Scientist: The target is a C2 domain-containing protein from Brassiceae: MDAEGKAEGKRVQEAASTELVVDIYQGFTIDERDLTQPSKDPGYYRVLVWIDGKDVHGTKVVKSFVGFHQFNERLVIDLHSFDYKYIYIELQRGACFKDPGTSNGTVVMGRAKIRLPPWNSCNKFAFKANLIGLNSDPCVVAKGYLNVSMYLHRYRA

The starting binder is a nanobody, numbered sequentially rather than by an antibody scheme: EVQLLESGGGEVQPGGSLRLSCAASGFTVSDYMMSWYRQAPGKQREWVSVIPPDGNTFYAESVKGRFTISRDNAKNTLYLQMSSLRAEDTAVYYCAKLDVDLSRKKNSLKIYWGQGTLVTVKP

Modelled complex:
């Protein structure tokens, strides 16, 4: 209990206020429907991002042709601990575009598991997140990728 | 003007290999999604392979492990290396530029096709 008193004096607790800033740029997915019959009909997609499963962040829904996605959206995730090691990214295709958060008609296109930046880093990390299918088959099926960057932003309240 | 000129088709025995080329002009190949399609006699055109601008490659299940898409940016040319060819690979092969226009008011797809090159795998 006494540890709370010394943590409040503009010291460890306030310096530990950290956000993960994640930018989701472009992506590509293999969507056999769009590629096998190249048409003018778009698909509708969003990206979900989380660390612990109860705090899920999502992009807006984008309209994409031939599986080429332009999200270009920033997500900001509060980090309540530095025990986290990974961020999880999921790309979804939705049947409904007004409320894409519903489970009806939503298909998971693929997921990525990405190591977080080192806690002491101020650097921006840019990379290609490979999306892996969610089939029960243990053979990994590449479903596409997302171009992503992320960094830790420290701030004081 | 966008032009796509395929070459390299011909007759081969089963198990043989061919390399198709698609010389492009009027645009830079590496800036766009480039693709190969094929059309067998009496069938609809089907997708074979795609290479997006970042150079990742993807394949239809029927050709995975046998075909390789690539490009040579210095020659502005797209390739399809085909190996372990089978009778069912007999088709006219088409090079395609998949031009996605994401401008605010157009947000559309335009597909440019080559003239095609015939590949015949003898029975």
């Amino acid at each position: 209990m006494d540890a709370e008193g010394k943590a409040e004096g503009k010291r460890v607790q306030e310096a530990a206020s950290t956000e993960l800033v994640v930018d989701i740029y472009q992506g590509f997915t293999i969507d056999e429907r769009d590629l096998t019959q190249p048409s003018k009909d778009p698909g509708y997609y969003r990206v979900l991002v989380w660390i612990d499963g109860k705090d899920v962040h999502g992009t807006k829904v984008v309209k994409s042709f031939v599986g080429f996605h332009q999200f270009n959206e920033r997500l900001v995730i509060d980090l309540h601990s530095f025990d986290y090691k990974y961020i999880y990214i999921e790309l979804q295709r939705g049947a409904c575009f007004k409320d894409p958060g519903t489970s009806n008609g939503t298909v998971v296109m693929g997921r990525a598991k990405i190591r977080l930046p080192p806690w002491n880093s101020c650097n921006k990390f840019a990379f290609k997140a490979n999306l892996i299918g969610l089939n029960s088959d243990p053979c990994v099926v590449a479903k596409g990728y997302l171009n992503v960057s992320m960094y830790l932003h420290r701030y004081r309240a | 003007e966008v032009q796509l000129l395929e070459s390299g088709g011909g007759e081969v025995q089963p198990g043989g290999s061919l390399r198709l080329s698609c010389a492009a002009s009027g645009f830079t190949v590496s800036d766009y999604m480039m693709s190969w399609y094929r059309q067998a006699p009496g069938k609809q055109r089907e997708w074979v392979s795609v290479i997006p601008p970042d150079g990742n490659t993807f394949y239809a299940e029927s050709v995975k492990g046998r075909f390789t898409i690539s490009r040579d940016n210095a020659k502005n040319t797209l390739y399809l290396q085909m190996s372990s060819l089978r009778a069912e690979d007999t088709a006219v092969y088409y090079c395609a530029k998949l031009d996605v226009d994401l401008s605010r008011k157009k947000n559309s797809l335009k597909i440019y096709w080559g003239q095609g090159t015939l590949v015949t795998v003898k029975p």

How does it sit?

Colleague: Every structure and effect here is computed from a model's assessment of the interface, not measured. The binder's CDR2 gathers Val50, Pro52 and Phe58 around target Phe28, while its Asp54 and Asn56 hydrogen-bond to target Tyr145 and Lys128, respectively. In CDR3, Val100 and Leu109 lie against target Phe65. CDR1 contributes Met33, and framework residues Tyr37 and Trp47 meet target Leu35 in a helix.

Scientist: What does P52L in CDR2 do?

Colleague: The mutant ranks about level with the start. Leucine keeps proline's contact with target Phe28 and also reaches Tyr145. A larger nonpolar side chain seems acceptable beside these aromatic strand residues, but it brings no clear benefit, so the starting design stays.

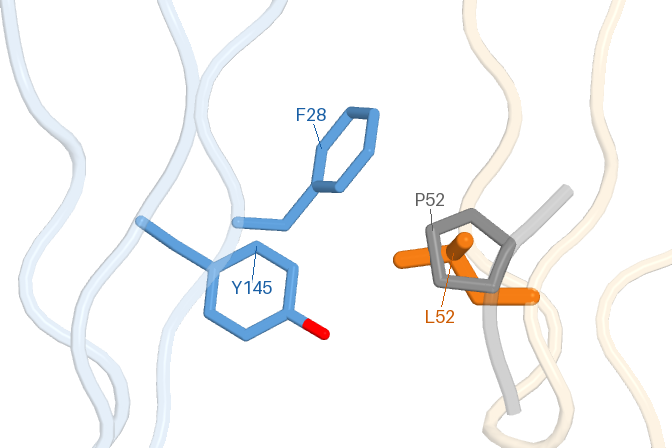
P52L beside target Phe28 and Tyr145, with the old side chain gray, the new one orange and target residues blue. Throughout, dashed lines are the polar contacts of just the one model drawn; some don't hold up in repeat predictions, and the text doesn't count them.

Scientist: And P52D?

Colleague: It ranks far lower. Where proline rested on target Phe28, the model now finds no reliable placement. Since leucine is tolerated, I infer that a charged carboxylate is costly to bury against that ring.

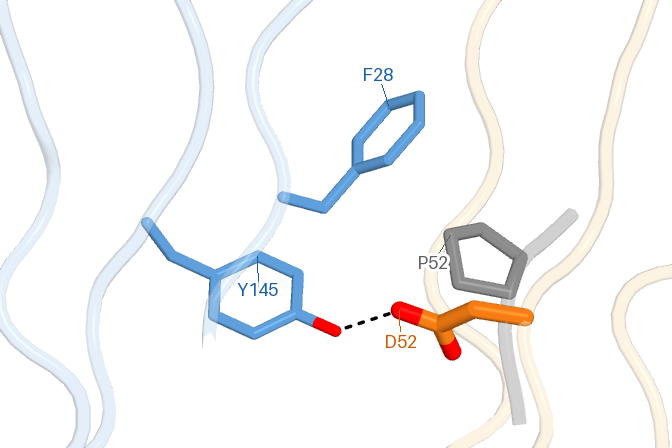
P52D with target Phe28 and Tyr145.

Scientist: What about D54W and F58V in CDR2, with N107D in CDR3?

Colleague: Together they are predicted to destabilize the complex. Originally, Asp54 bonds to target Tyr145, Phe58 spans target Phe28, Ile30, Gly144 and Tyr145, and Asn107 touches target Lys63. Removing a hydrogen-bond acceptor or shrinking a broad aromatic contact could hurt, but the new pose is uncertain and no single substitution can be blamed.

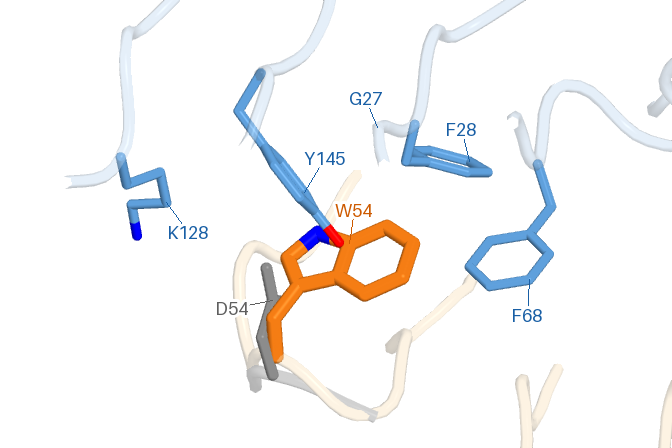
D54W laid onto the earlier design's pose, with target Gly27, Phe28, Phe68, Lys128 and Tyr145.

Scientist: How does P52S fare?

Colleague: By the model, it is less likely to bind than the start, and its contacts cannot be assigned confidently. Small, polar serine probably covers target Phe28 poorly. All three replacements fit a preference for nonpolar side chains here, with charge the least welcome.

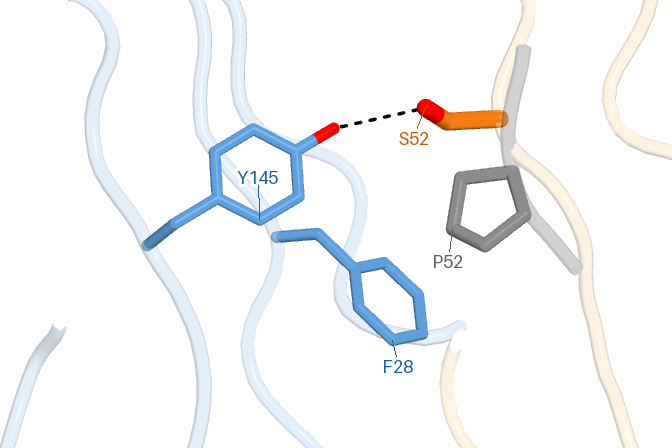
P52S near target Phe28 and Tyr145.

Scientist: Suppose P52L comes with V100I and R104P in CDR3.

Colleague: That ranks higher and becomes the best design so far, with all three carried forward. Leu52 again adds target Tyr145 to its Phe28 contact. Valine at 100 reached only target Phe65, whereas the longer isoleucine also reaches Val66 and Phe68 in the same hydrophobic patch. Neither arginine nor proline at 104 touches the target consistently. This comparison alone cannot divide the credit.

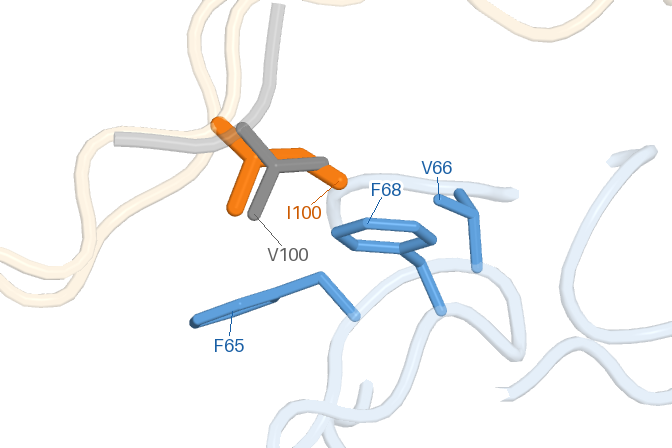
V100I with target Phe65, Val66 and Phe68.

Scientist: On that background, what happens with L102V, N107P and L109N, all in CDR3?

Colleague: They are predicted to destabilize the complex greatly. Beforehand, Leu102 meets target Gln70, Asn107 grazes target Lys63 and Phe65, and Leu109 rests on target Pro38 and Phe65. Afterward, no dependable pose emerges. Lost hydrophobic surface or a loop constrained by the new proline could be responsible.

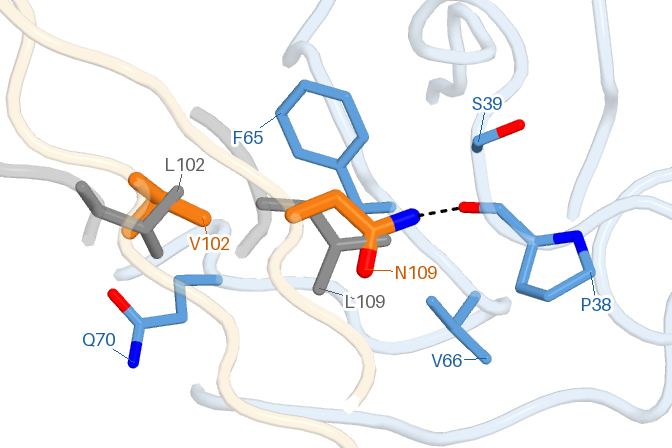
L109N and L102V with target Pro38, Ser39, Phe65, Val66 and Gln70.

Scientist: What if N56G removes a CDR2 side chain?

Colleague: The ranking is essentially unchanged, and asparagine stays. In the best design so far, it lies against target Tyr145 and hydrogen-bonds to it, while glycine makes no lasting contact. That bond appears dispensable, though a contact gained between binder Phe58 and target Gly144 may compensate.

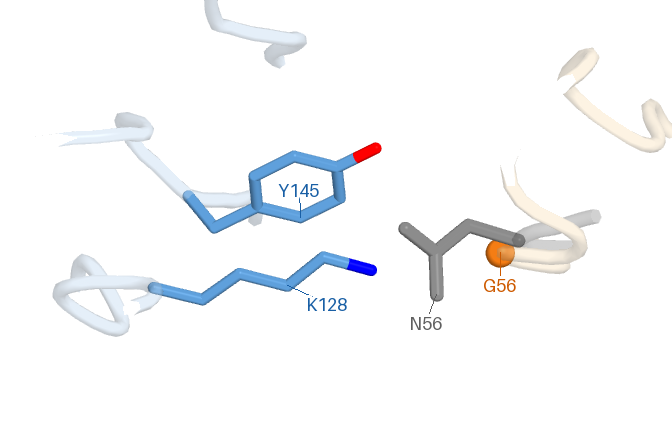
N56G with target Lys128 and Tyr145.

Scientist: And N56D at the same position?

Colleague: This mutant ranks lower. Aspartate trades the contacts with target Tyr145 for a salt bridge to Lys128. Glycine loses those contacts without penalty, so the charge is the likelier problem, perhaps because binder Asp54 is nearby. A salt bridge does not guarantee a gain.

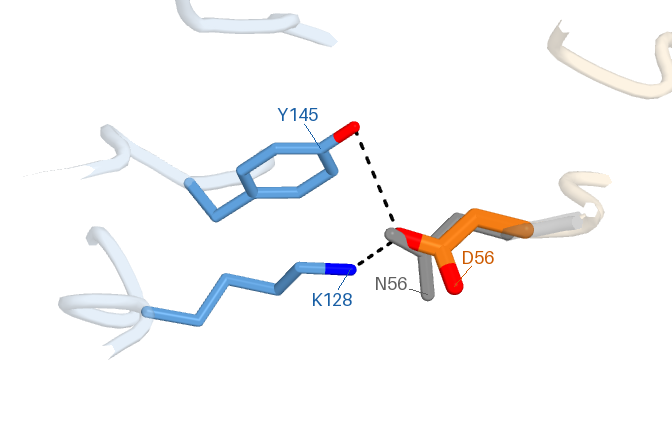
N56D beside target Lys128 and Tyr145.

Scientist: What does P104R do, restoring the original CDR3 residue?

Colleague: The reversal makes binding less likely, by the model, so proline stays. Neither residue has a steady target partner, yet binder Trp47 and Glu61 lose their contacts with target Glu32, and Asn56 loses its bond to target Tyr145. This isolates a contribution from Pro104, possibly through shaping the loop.

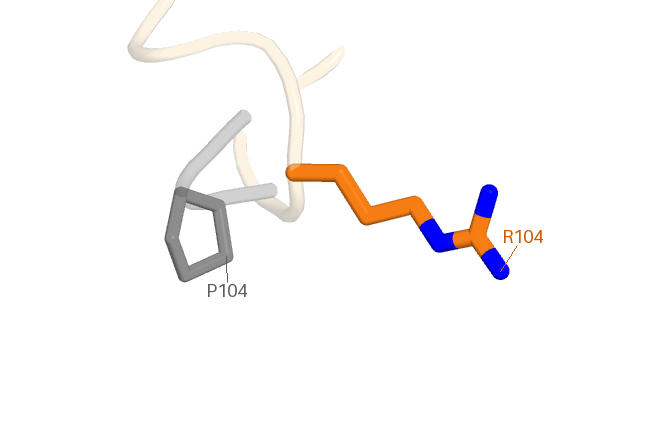
P104R, with the old binder laid onto the new pose and no target residue close enough to draw.

Scientist: How about reversing a CDR3 charge with K110E?

Colleague: It is predicted to stabilize the complex, and Glu110 joins the best design so far. Neither lysine nor glutamate engages the target steadily, and binder Leu109 even loses its contact with target Pro38. The contacts do not explain the gain, though overall charge or loop shape might.

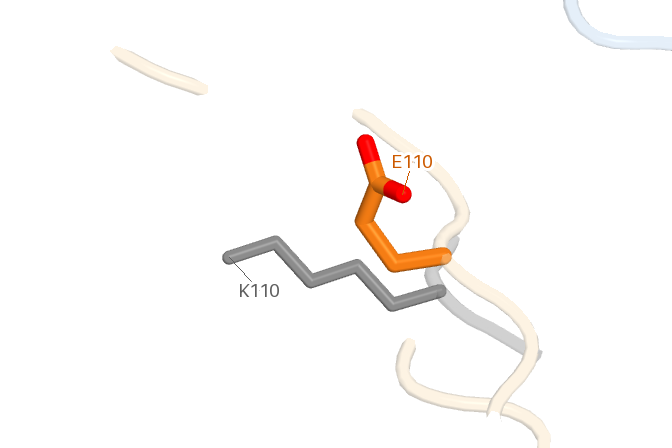
K110E, with no target residue near enough to show.

Scientist: With Glu110 in place, what does D54N do in CDR2?

Colleague: It ranks far lower. Aspartate hydrogen-bonds to both Tyr145 and Asn147 on a target strand, but asparagine keeps only the Tyr145 bond. Binder Asn56 also loses its bond to that tyrosine. The side chains are similar in size, so the carboxylate's charge or its two accepting oxygens probably matter. New packing elsewhere does not make up the difference.

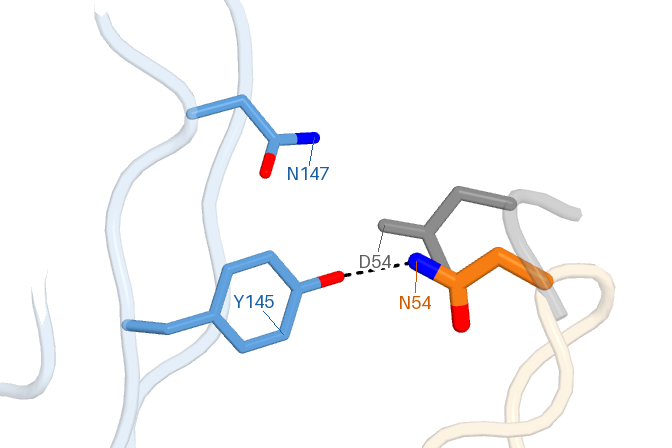
D54N with target Tyr145 and Asn147.

Scientist: And V29L in CDR1?

Colleague: By the model, binding is about as likely as before. Neither valine nor leucine makes sustained contact with the target, which may be why the extra carbon matters little. Valine is retained.

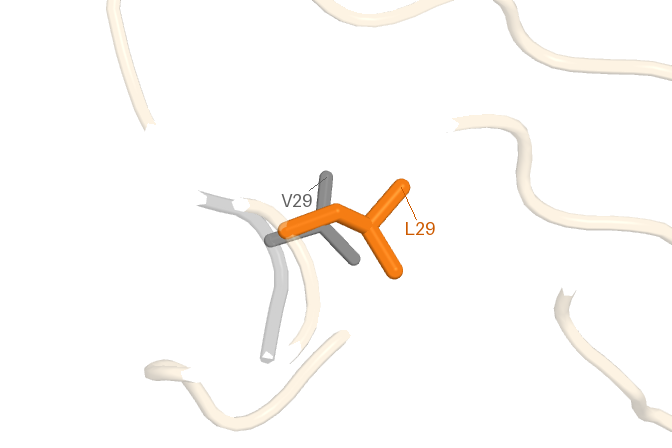
V29L, with no target residue within drawing range.

Scientist: What about N56M in CDR2 together with N107W and L109I in CDR3?

Colleague: The prediction is a large destabilization. Methionine touches target Lys128 and Tyr145 but lacks the hydrogen bonds that asparagine makes to both in this background. Trp107 lies on target Phe65, which asparagine only brushed, while residue 109 shifts from Phe65 to Val66. Binder Asp54 gains a salt bridge to target Lys128, but it and Phe58 both lose interactions with target Tyr145. That rearrangement may be the cost, though the substitutions cannot be separated.

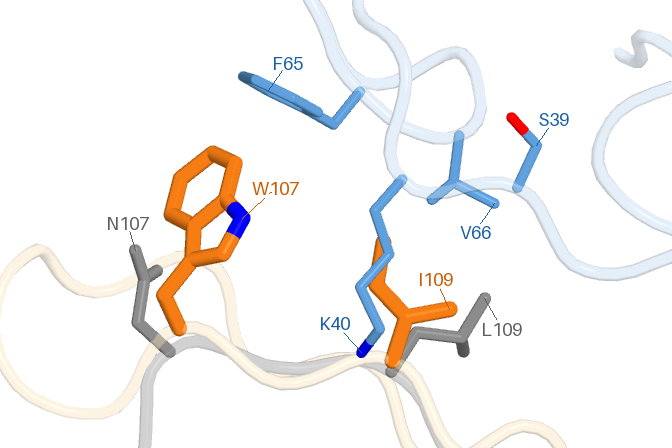
L109I and N107W, with the old binder laid onto the new pose, near target Ser39, Lys40, Phe65 and Val66.

Scientist: What does L109Y do alone?

Colleague: It ranks far below the best design so far. Leucine sits against Phe65 in a target loop, and with tyrosine the model cannot settle on an arrangement. The bulky ring and its hydroxyl may fit poorly. The asparagine and isoleucine mutants are consistent with a preference for leucine, although both carry other substitutions.

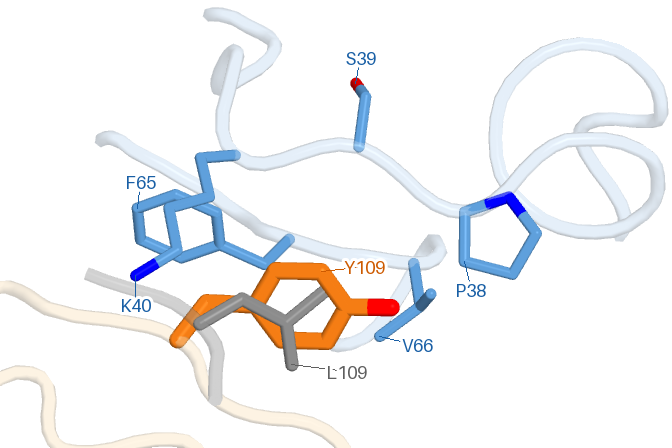
L109Y with target Pro38, Ser39, Lys40, Phe65 and Val66.

Scientist: And L102W, elsewhere in CDR3?

Colleague: Binding becomes much less likely, by the model. Leu102 also touches target Phe65 at this stage, whereas the tryptophan mutant has no trustworthy pose. I suspect the rigid indole is too large for that space.

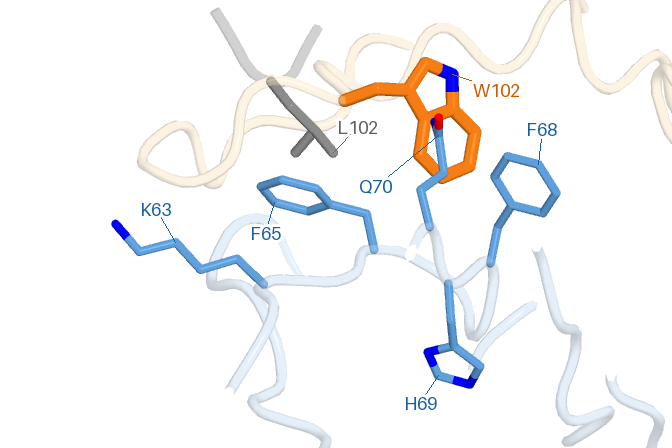
L102W laid onto the earlier design's pose, with target Lys63, Phe65, Phe68, His69 and Gln70.

Scientist: What about L98F, near the start of CDR3?

Colleague: This one ranks higher and is kept. Leucine has no steady target contact, but phenylalanine reaches target Val66, plausibly filling spare room beside the hydrophobic patch. Binder Val50, Leu52 and Leu102 gain contacts with target Phe28, Phe68 and Lys63, respectively, while binder Met33 loses target Phe68.

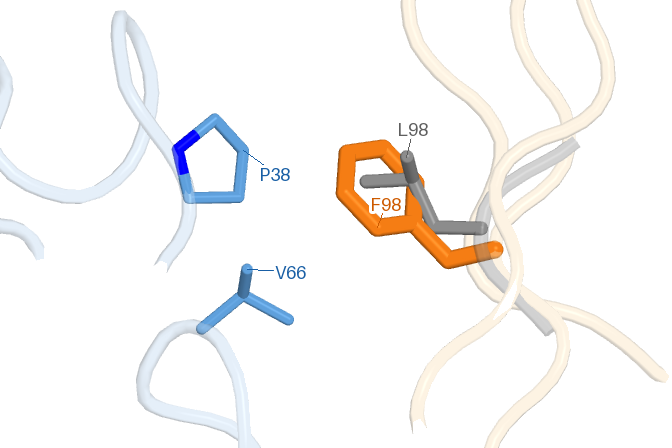
L98F with target Pro38 and Val66.

Scientist: Which design is best overall?

Colleague: The one carrying P52L, L98F, V100I, R104P and K110E. It ranks far higher than the start and has a confidently predicted interface, although real binding remains unknown.

Its sequence is: EVQLLESGGGEVQPGGSLRLSCAASGFTVSDYMMSWYRQAPGKQREWVSVILPDGNTFYAESVKGRFTISRDNAKNTLYLQMSSLRAEDTAVYYCAKFDIDLSPKKNSLEIYWGQGTLVTVKP

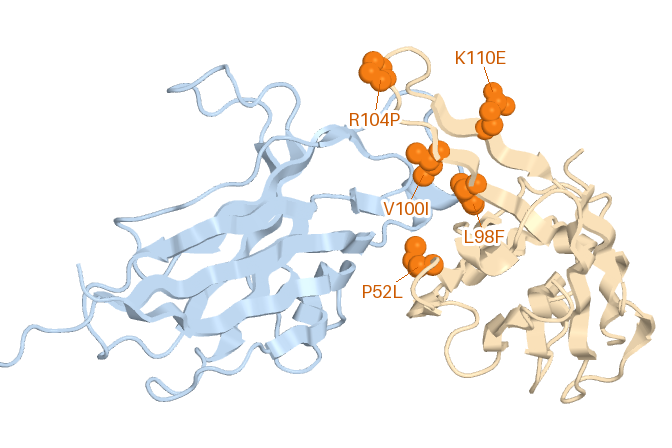
The whole final complex, with the target pale blue, the binder pale orange and side chains that differ from the start as orange spheres.

Scientist: So what does this target want from a binder?

Colleague: The predictions favor nonpolar cover over two neighboring patches. Binder Val50, Leu52 and aromatic Phe58 surround target Phe28, with proline also acceptable at 52. Binder Met33, Phe98, Ile100, Leu102 and Leu109 cover the patch formed by target Phe65, Val66 and Phe68, though the benefit of Ile100 is never isolated. Framework Tyr37 and Trp47 hold the region around target Leu35.

Among polar contacts, they favor aspartate at 54, bonding to target Tyr145 and Asn147, while 56 accepts asparagine or glycine. They also favor Pro104 and Glu110 in CDR3, despite their lack of steady target contacts.

They argue against polar or charged residues at 52, neutralizing 54, aspartate at 56, and large aromatics at 102 or 109. Added bulk appears useful at 98, where it creates a contact, but poorly tolerated where a leucine already meets target Phe65.